# Fitting a nanobody to a charged and greasy surface

A surface that mixes carboxylates with hydrocarbon poses two problems for a binder: it must cover the nonpolar groups, and it must compensate the charged ones for any water it displaces. The target here, a DUF6894 family protein from Phyllobacteriaceae, offers such a mixture across a helix, a strand and neighboring loops.

Target sequence: MPRYFFHIDNGSQAPDPEGTEMSGVDEARAEAISLAGAVLRELDGAFWHQGSPWTMHVTDERNRLLFSLHFGAEVPTGEVTYRPRGGKDD

Starting nanobody: QVQLQQSGGGLVQAGGSLRLSCAASGRGFRRRDFGWFRQAPGKEREFVGGIISSDGSTTYADSVRGRFTISRDDAKATVYLQMNSLKPEDTAVYYCATLADPRYIGHENFYVIWGQGTQVTVSS

Co-folded model of the target and the binder:
């Protein structure tokens, strides 16, 4: 079975040296989402103190980059009012 | 908002015992999974063992199996590493950490919140 590596970078690199065997890239994409959710949930409020966007890079056994996930937050620098979508005439 | 405060450790003669503590602050201790790692000078950090909250099961690296025991005390929100029959090669900085997914108990990169580390030195 192919092996996929889930490398995390949130300002400090946490490479995946072992990897995980999976049936193919579709399973690796699903697993990447599941792992990202688990890591972010565990990180909780500490996310706001890491100073960098959270990123996962997924590679194959030859270290080819297959895809990346990114999670970040933006805080307005001034006063910004959130306005839900409004109607629009044609 | 989870923080892990480690204590215990120190200098002990070969054959001796030590108990390391890892006290968690913040919410959700009972649902969290934990692992212990160690790093000897000039070596990469290695998995020592872990404990899963769902069934209390433990997993150990071969080098410590039968000598080290991981336990938890939910009332004190603390995880313990009991180290018996210590050998000079057990000398290292020991770290506790929280695990994001119990399927990856031996995979360091899926440990999220880390304690500050505790030095253990075993003299011959």
């Amino acid at each position: 079975m192919p092996r996929y590596f889930f490398h995390i970078d949130n300002g400090s690199q946490a490479p995946d040296p072992e990897g995980t065997e999976m049936s193919g890239v579709d399973e690796a994409r699903a697993e990447a989402i599941s792992l990202a959710g688990a890591v972010l949930r565990e990180l909780d409020g500490a996310f706001w103190h890491q100073g960098s966007p959270w990123t996962m890079h997924v590679t194959d056994e030859r270290n080819r980059l297959l895809f990346s996930l990114h999670f970040g937050a933006e805080v307005p620098t001034g006063e910004v009012t959130y306005r839900p979508r409004g109607g629009k005439d044609d | 908002q989870v923080q892990l405060q480690q204590s215990g450790g120190g200098l002990v003669q070969a054959g001796g015992s030590l108990r390391l503590s890892c006290a968690a602050s913040g919410r959700g201790f009972r649902r969290r999974d934990f692992g212990w790692f160690r790093q000897a000078p000039g070596k990469e950090r290695e998995f020592v063992g872990g404990i899963i909250s769902s069934d209390g099961s433990t997993t150990y690296a071969d080098s410590v199996r039968g000598r080290f025991t991981i336990s938890r005390d939910d009332a004190k929100a603390t995880v313990y590493l009991q180290m018996n029959s210590l050998k000079p090669e057990d000398t290292a900085v020991y770290y506790c950490a929280t695990l994001a997914d119990p399927r990856y108990i031996g995979h360091e990169n899926f440990y999220v919140i880390w304690g500050q580390g505790t030095q253990v030195t075993v003299s011959s």

Residues are numbered sequentially along each chain, without an antibody numbering scheme. All structures and outcomes here are computed rather than measured.

The nanobody initially works mostly through CDR3, with salt bridges from CDR1. Each variant is made from the current lead, at first the starting design, and its swaps are kept only if it improves on that lead.

## CDR3 along the target helix

Bearing R to Y at position 103, in CDR3, the binder is predicted to bind about as strongly as before. The salt bridge to target E31 gives way to packing against target T20, and binder Q1 gains a hydrogen bond to target H49. The bridge appears replaceable in this setting.

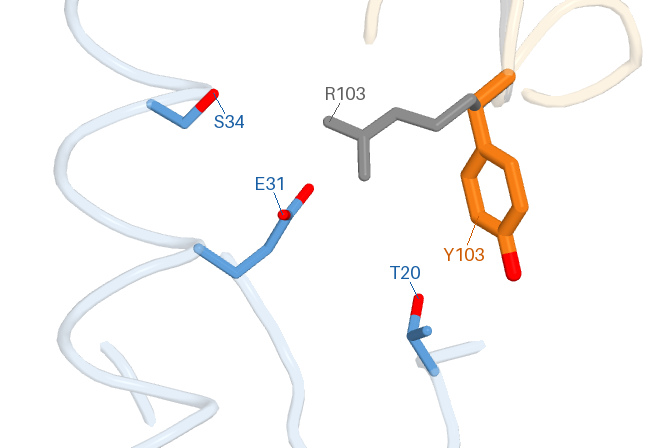
R to Y at position 103 near target T20, E31 and S34, with the old side chain gray, the new one orange and target residues blue. Only one of the repeated predictions is pictured each time, with dashes for its possible hydrogen bonds; a bond that most other predictions lack is treated as absent in the text.

Combining D to M at position 101 with I to Y at position 113 leaves the complex's predicted stability about unchanged. M101 removes a negative charge near target E31 and lies against target S34, L35 and A38. Y113 covers target E42, L43 and A46, which isoleucine only grazes, and hydrogen-bonds to the L43 backbone. Binder N109 and V112 lose some packing, perhaps offsetting these gains.

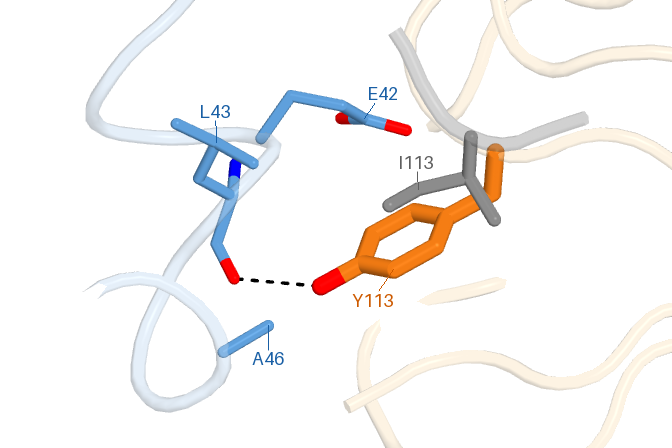
I to Y at position 113, with target E42, L43 and A46.

With A to T at position 100 and Y to L at position 104, predicted binding is weaker than in the current lead. A100 normally rests on target A38 and V39, while Y104 covers target L35 and hydrogen-bonds to target E31. The variant has no reliable modelled pose; crowding at 100 and loss of the hydroxyl at 104 are both plausible causes.

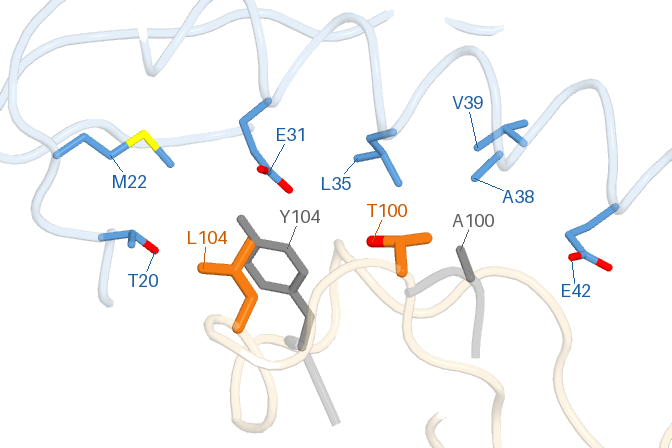
A to T at position 100 and Y to L at position 104, with target residues including E31, L35, A38 and V39.

After I to F at position 113, modelled binding holds roughly steady. The ring lies on target L43 and A46, but binder T98 loses its packing on target E42, and binder V112 on target V39. An aromatic ring here seems to gain contact at its neighbors' expense.

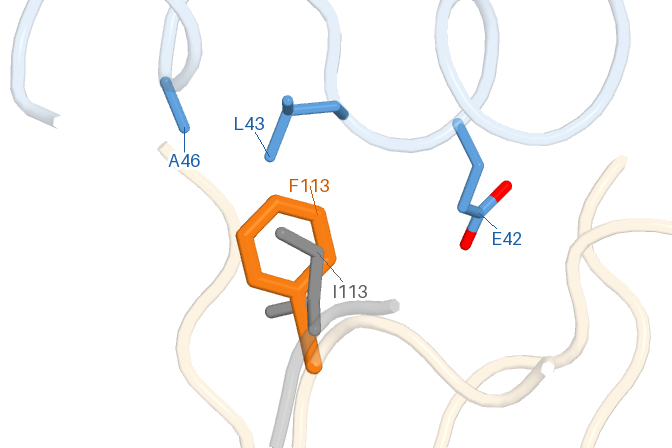
I to F at position 113, with target E42, L43 and A46.

A to L at position 100, together with Y to N at position 104, strongly disfavors predicted binding. Again no dependable pose emerges. Leucine may be too bulky against target A38 and V39, and asparagine too short and polar to cover target L35, but the two effects cannot be separated.

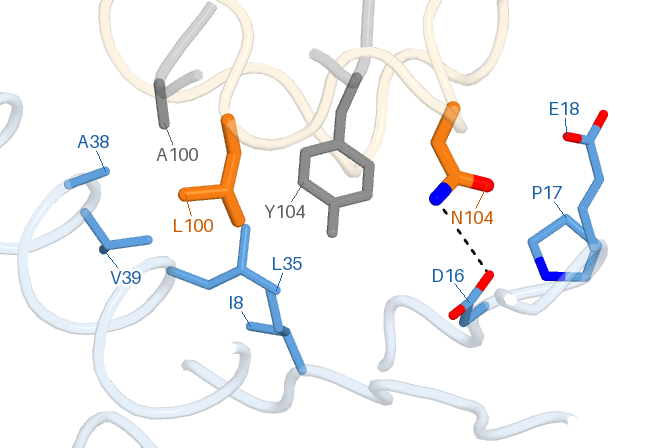
A to L at position 100 and Y to N at position 104, with target residues including L35, A38 and V39.

T to V at position 98, at the base of CDR3, makes the binder bind worse in the prediction. Threonine both touches and hydrogen-bonds to target E42; with valine, the binding pose becomes uncertain. Since valine has nearly the same shape, the missing hydroxyl is the likely cause.

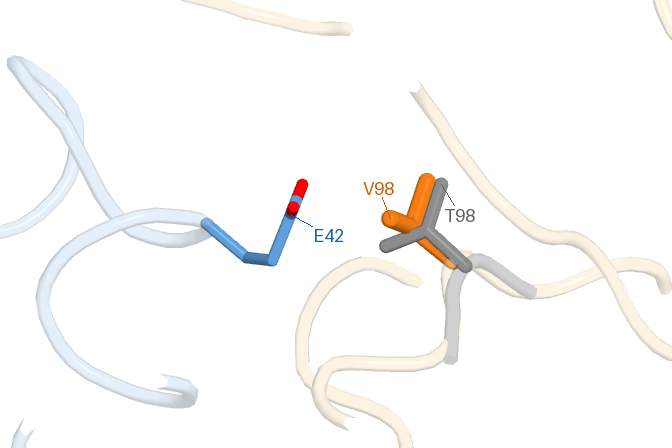
T to V at position 98, with target E42.

## The acidic loop and the flanks of the site

Carrying H to R at position 107, in CDR3, the binder is expected to bind more strongly. Histidine touches and hydrogen-bonds to target E18. Arginine keeps the packing, forms salt bridges with target D16 and E18, and hydrogen-bonds to target T20 and the G19 backbone. Its long, positively charged side chain appears well matched to this acidic loop. This variant becomes the current lead.

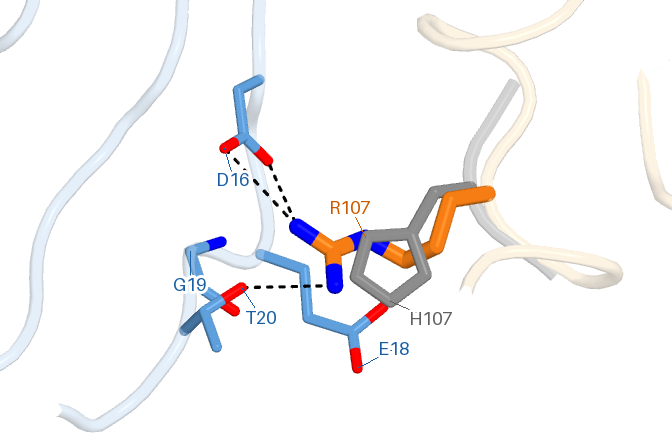
H to R at position 107, with target D16, E18, G19 and T20.

Pairing R to K at position 32 with G to R at position 106 has little effect on computed stability. In CDR1, K32 preserves the salt bridge to target E42, though not arginine's packing or backbone hydrogen bond, and binder R27 loses its bridge to target D44. Neither residue at CDR3 position 106 makes a lasting target contact.

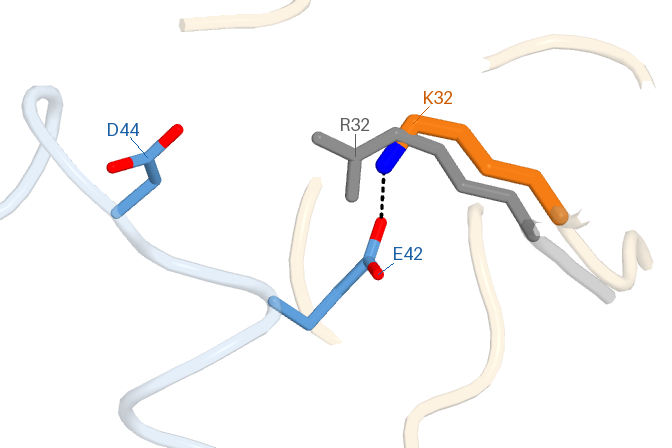
R to K at position 32, with target E42 and D44.

In the variant with R to Y at position 103 and I to Y at position 113, predicted binding is weaker than in the current lead. Y103 gives up the bridge to target E31 and only brushes target T20. Y113 reaches target A46 and the L43 backbone, but binder T98 and V112 again lose packing. Each swap was tolerated in an earlier variant, so their costs may add up or depend on context.

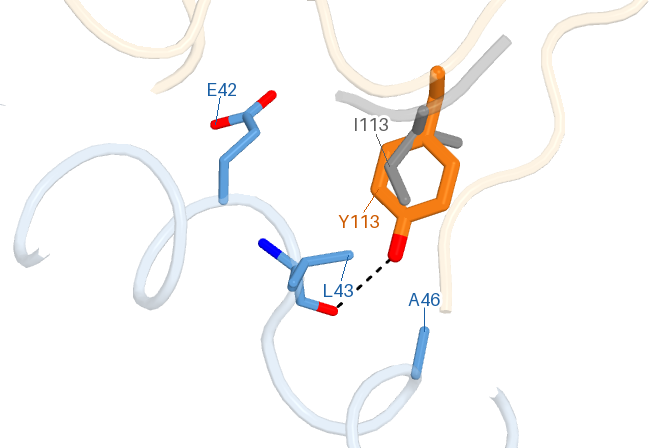
I to Y at position 113, with target E42, L43 and A46.

With G to R at position 106 and R to H at position 107, modelled binding drops sharply. H107 contacts only target E18, abandoning D16, G19 and T20, while R106 still finds no partner. The reversion is the likelier cause, and a positive charge next door does not appear to compensate.

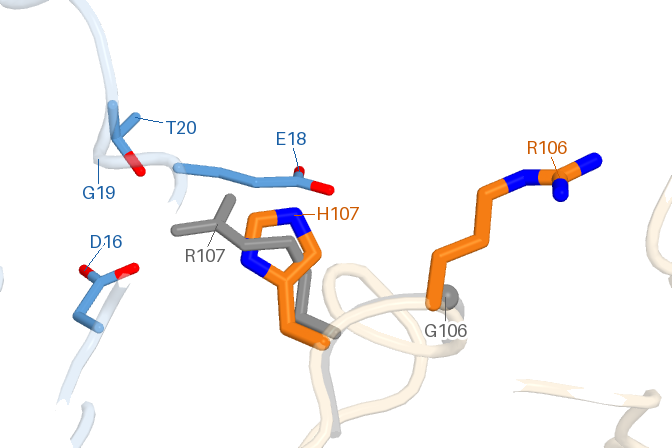
G to R at position 106 and R to H at position 107, with target D16, E18, G19 and T20.

G to D at position 28, together with I to M at position 113, favors predicted binding. Position 28, in CDR1, has no persistent target contact before or after. Flexible M113 extends isoleucine's packing from target L43 to A46 without the neighboring packing losses seen with rings, and the backbone of binder Q1 gains a hydrogen bond to target D44. Neither swap can be credited alone, and both pass into the current lead.

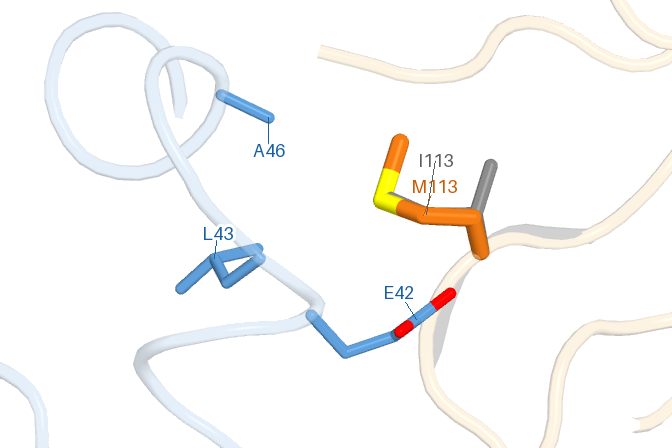
I to M at position 113, with target E42, L43 and A46.

R to Y at position 107 makes the binder bind far worse in the model. Tyrosine still lies against target E18, but the salt bridges and hydrogen bonds of this position vanish, and binder N109 loses contact with target P15. Covering the loop seems a poor substitute for pairing with its charges.

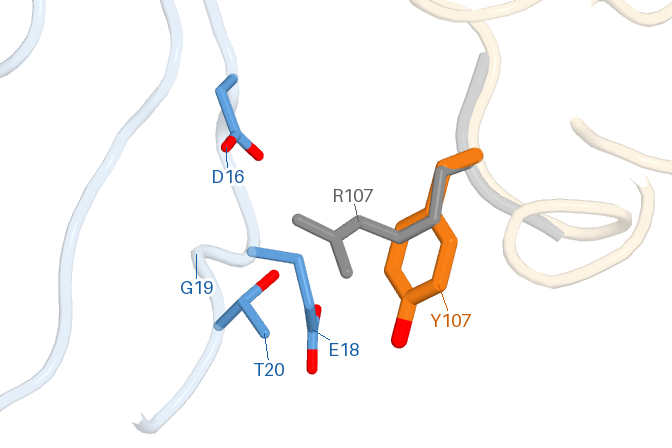
R to Y at position 107, with target D16, E18, G19 and T20.

## The nonpolar patch and its polar borders

Bearing F to M at position 110, in CDR3, the binder is predicted to bind more strongly. Phenylalanine packs against target F6, I8 and L35, whereas methionine only skims I8 and L35. Meanwhile binder D101 settles against target L35, and binder N109 adds a hydrogen bond to the target A14 backbone. Removing the ring may let CDR3 seat better. M110 joins the current lead.

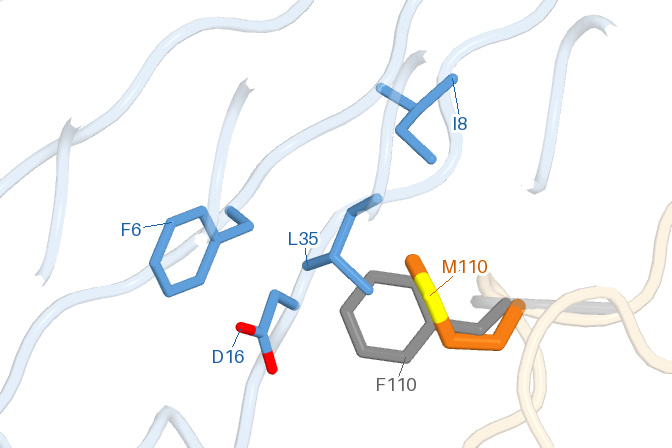
F to M at position 110, with target F6, I8, D16 and L35.

M to L at position 110 further stabilizes the modelled complex. Leucine turns a glancing contact with target L35 into proper packing. Its compact, branched side chain probably fits the space while giving up less flexibility than methionine. The current lead now carries L110.

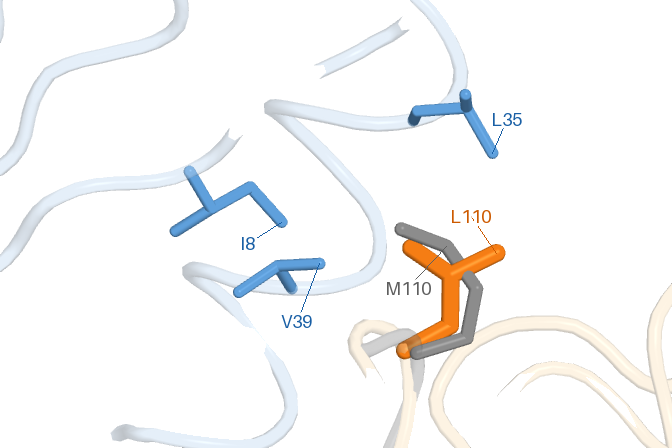
M to L at position 110, with target I8, L35 and V39.

With N to I at position 109, predicted binding is much weaker than in the current lead. Asparagine hydrogen-bonds to the backbone of target F6 and A14 while lying along A14, P15 and D16. Isoleucine packs against F6, A14 and D16, but its side chain cannot hydrogen-bond, and probably leaves those backbone groups covered without a partner.

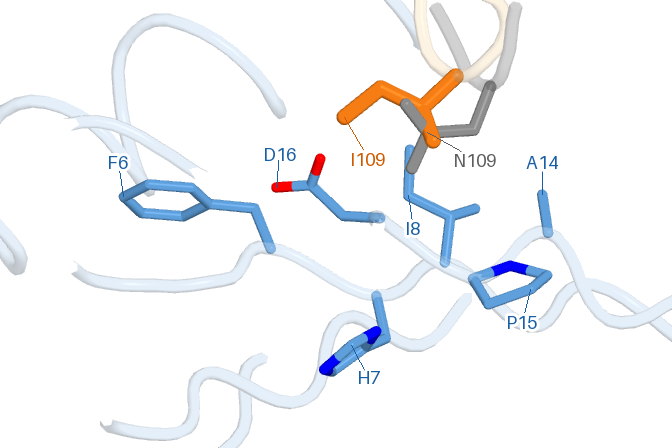
N to I at position 109, with target F6, H7, I8, A14, P15 and D16.

After T to L at position 98, computed binding falls. Leucine loses the hydrogen bond to target E42 and hardly reaches that residue, while binder M113 slips off target L43. A new salt bridge from binder R31 to target E42 does not make up the difference. As with valine, the result points to the threonine hydroxyl.

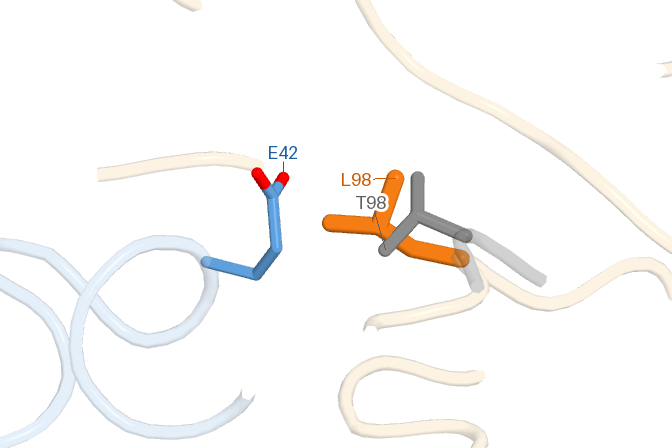
T to L at position 98, with target E42.

R to K at position 107, combined with L to Y at position 110, heavily disfavors predicted binding. Lysine keeps the hydrogen bonds to target G19 and T20 but loses the salt bridges to D16 and E18. Y110 packs on target L35, yet binder D101 and Y104 lose contact with it, and binder N109 loses its bond to target A14. Both weaker charge pairing and renewed aromatic crowding may contribute.

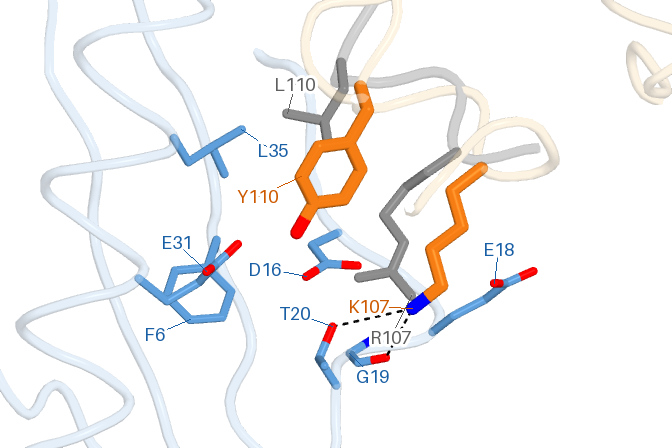
R to K at position 107 and L to Y at position 110, with target residues including D16, E18, G19, T20 and L35.

## The assembled interface

The best design carries D28, R107, L110 and M113. It has a confidently modelled interface and is predicted to bind far better than the starting nanobody.

Final sequence: QVQLQQSGGGLVQAGGSLRLSCAASGRDFRRRDFGWFRQAPGKEREFVGGIISSDGSTTYADSVRGRFTISRDDAKATVYLQMNSLKPEDTAVYYCATLADPRYIGRENLYVMWGQGTQVTVSS

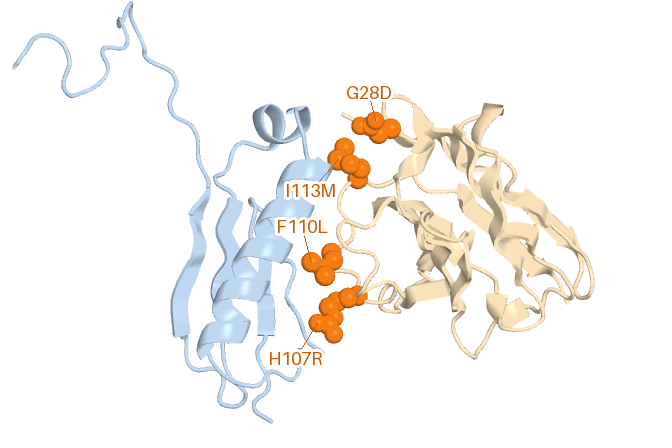
The final complex, with the target pale blue, the binder pale orange and side chains that differ from the start as orange spheres.

The predictions favor precise polar partners around modestly sized nonpolar side chains. The binder does best with arginine at 107 for target D16 and E18, asparagine at 109 for the backbone of target F6 and A14, and threonine at 98 for target E42. Leucine at 110 suits target L35. Methionine at 113 fits target L43 and A46, although it was tested only alongside D28.

Small A100 and aromatic, hydrogen-bonding Y104 are worth keeping against the helix, on evidence from paired swaps only. Binder R27, R32 and R103 supply salt bridges to target D44, E42 and E31, respectively, though each bridge can be lost or altered in some settings.

The predictions argue against nonpolar replacements at 98 and 109, giving up arginine at 107, and aromatic bulk at 110. Rings at 113 bring no net gain, as their extra contact comes with lost packing nearby.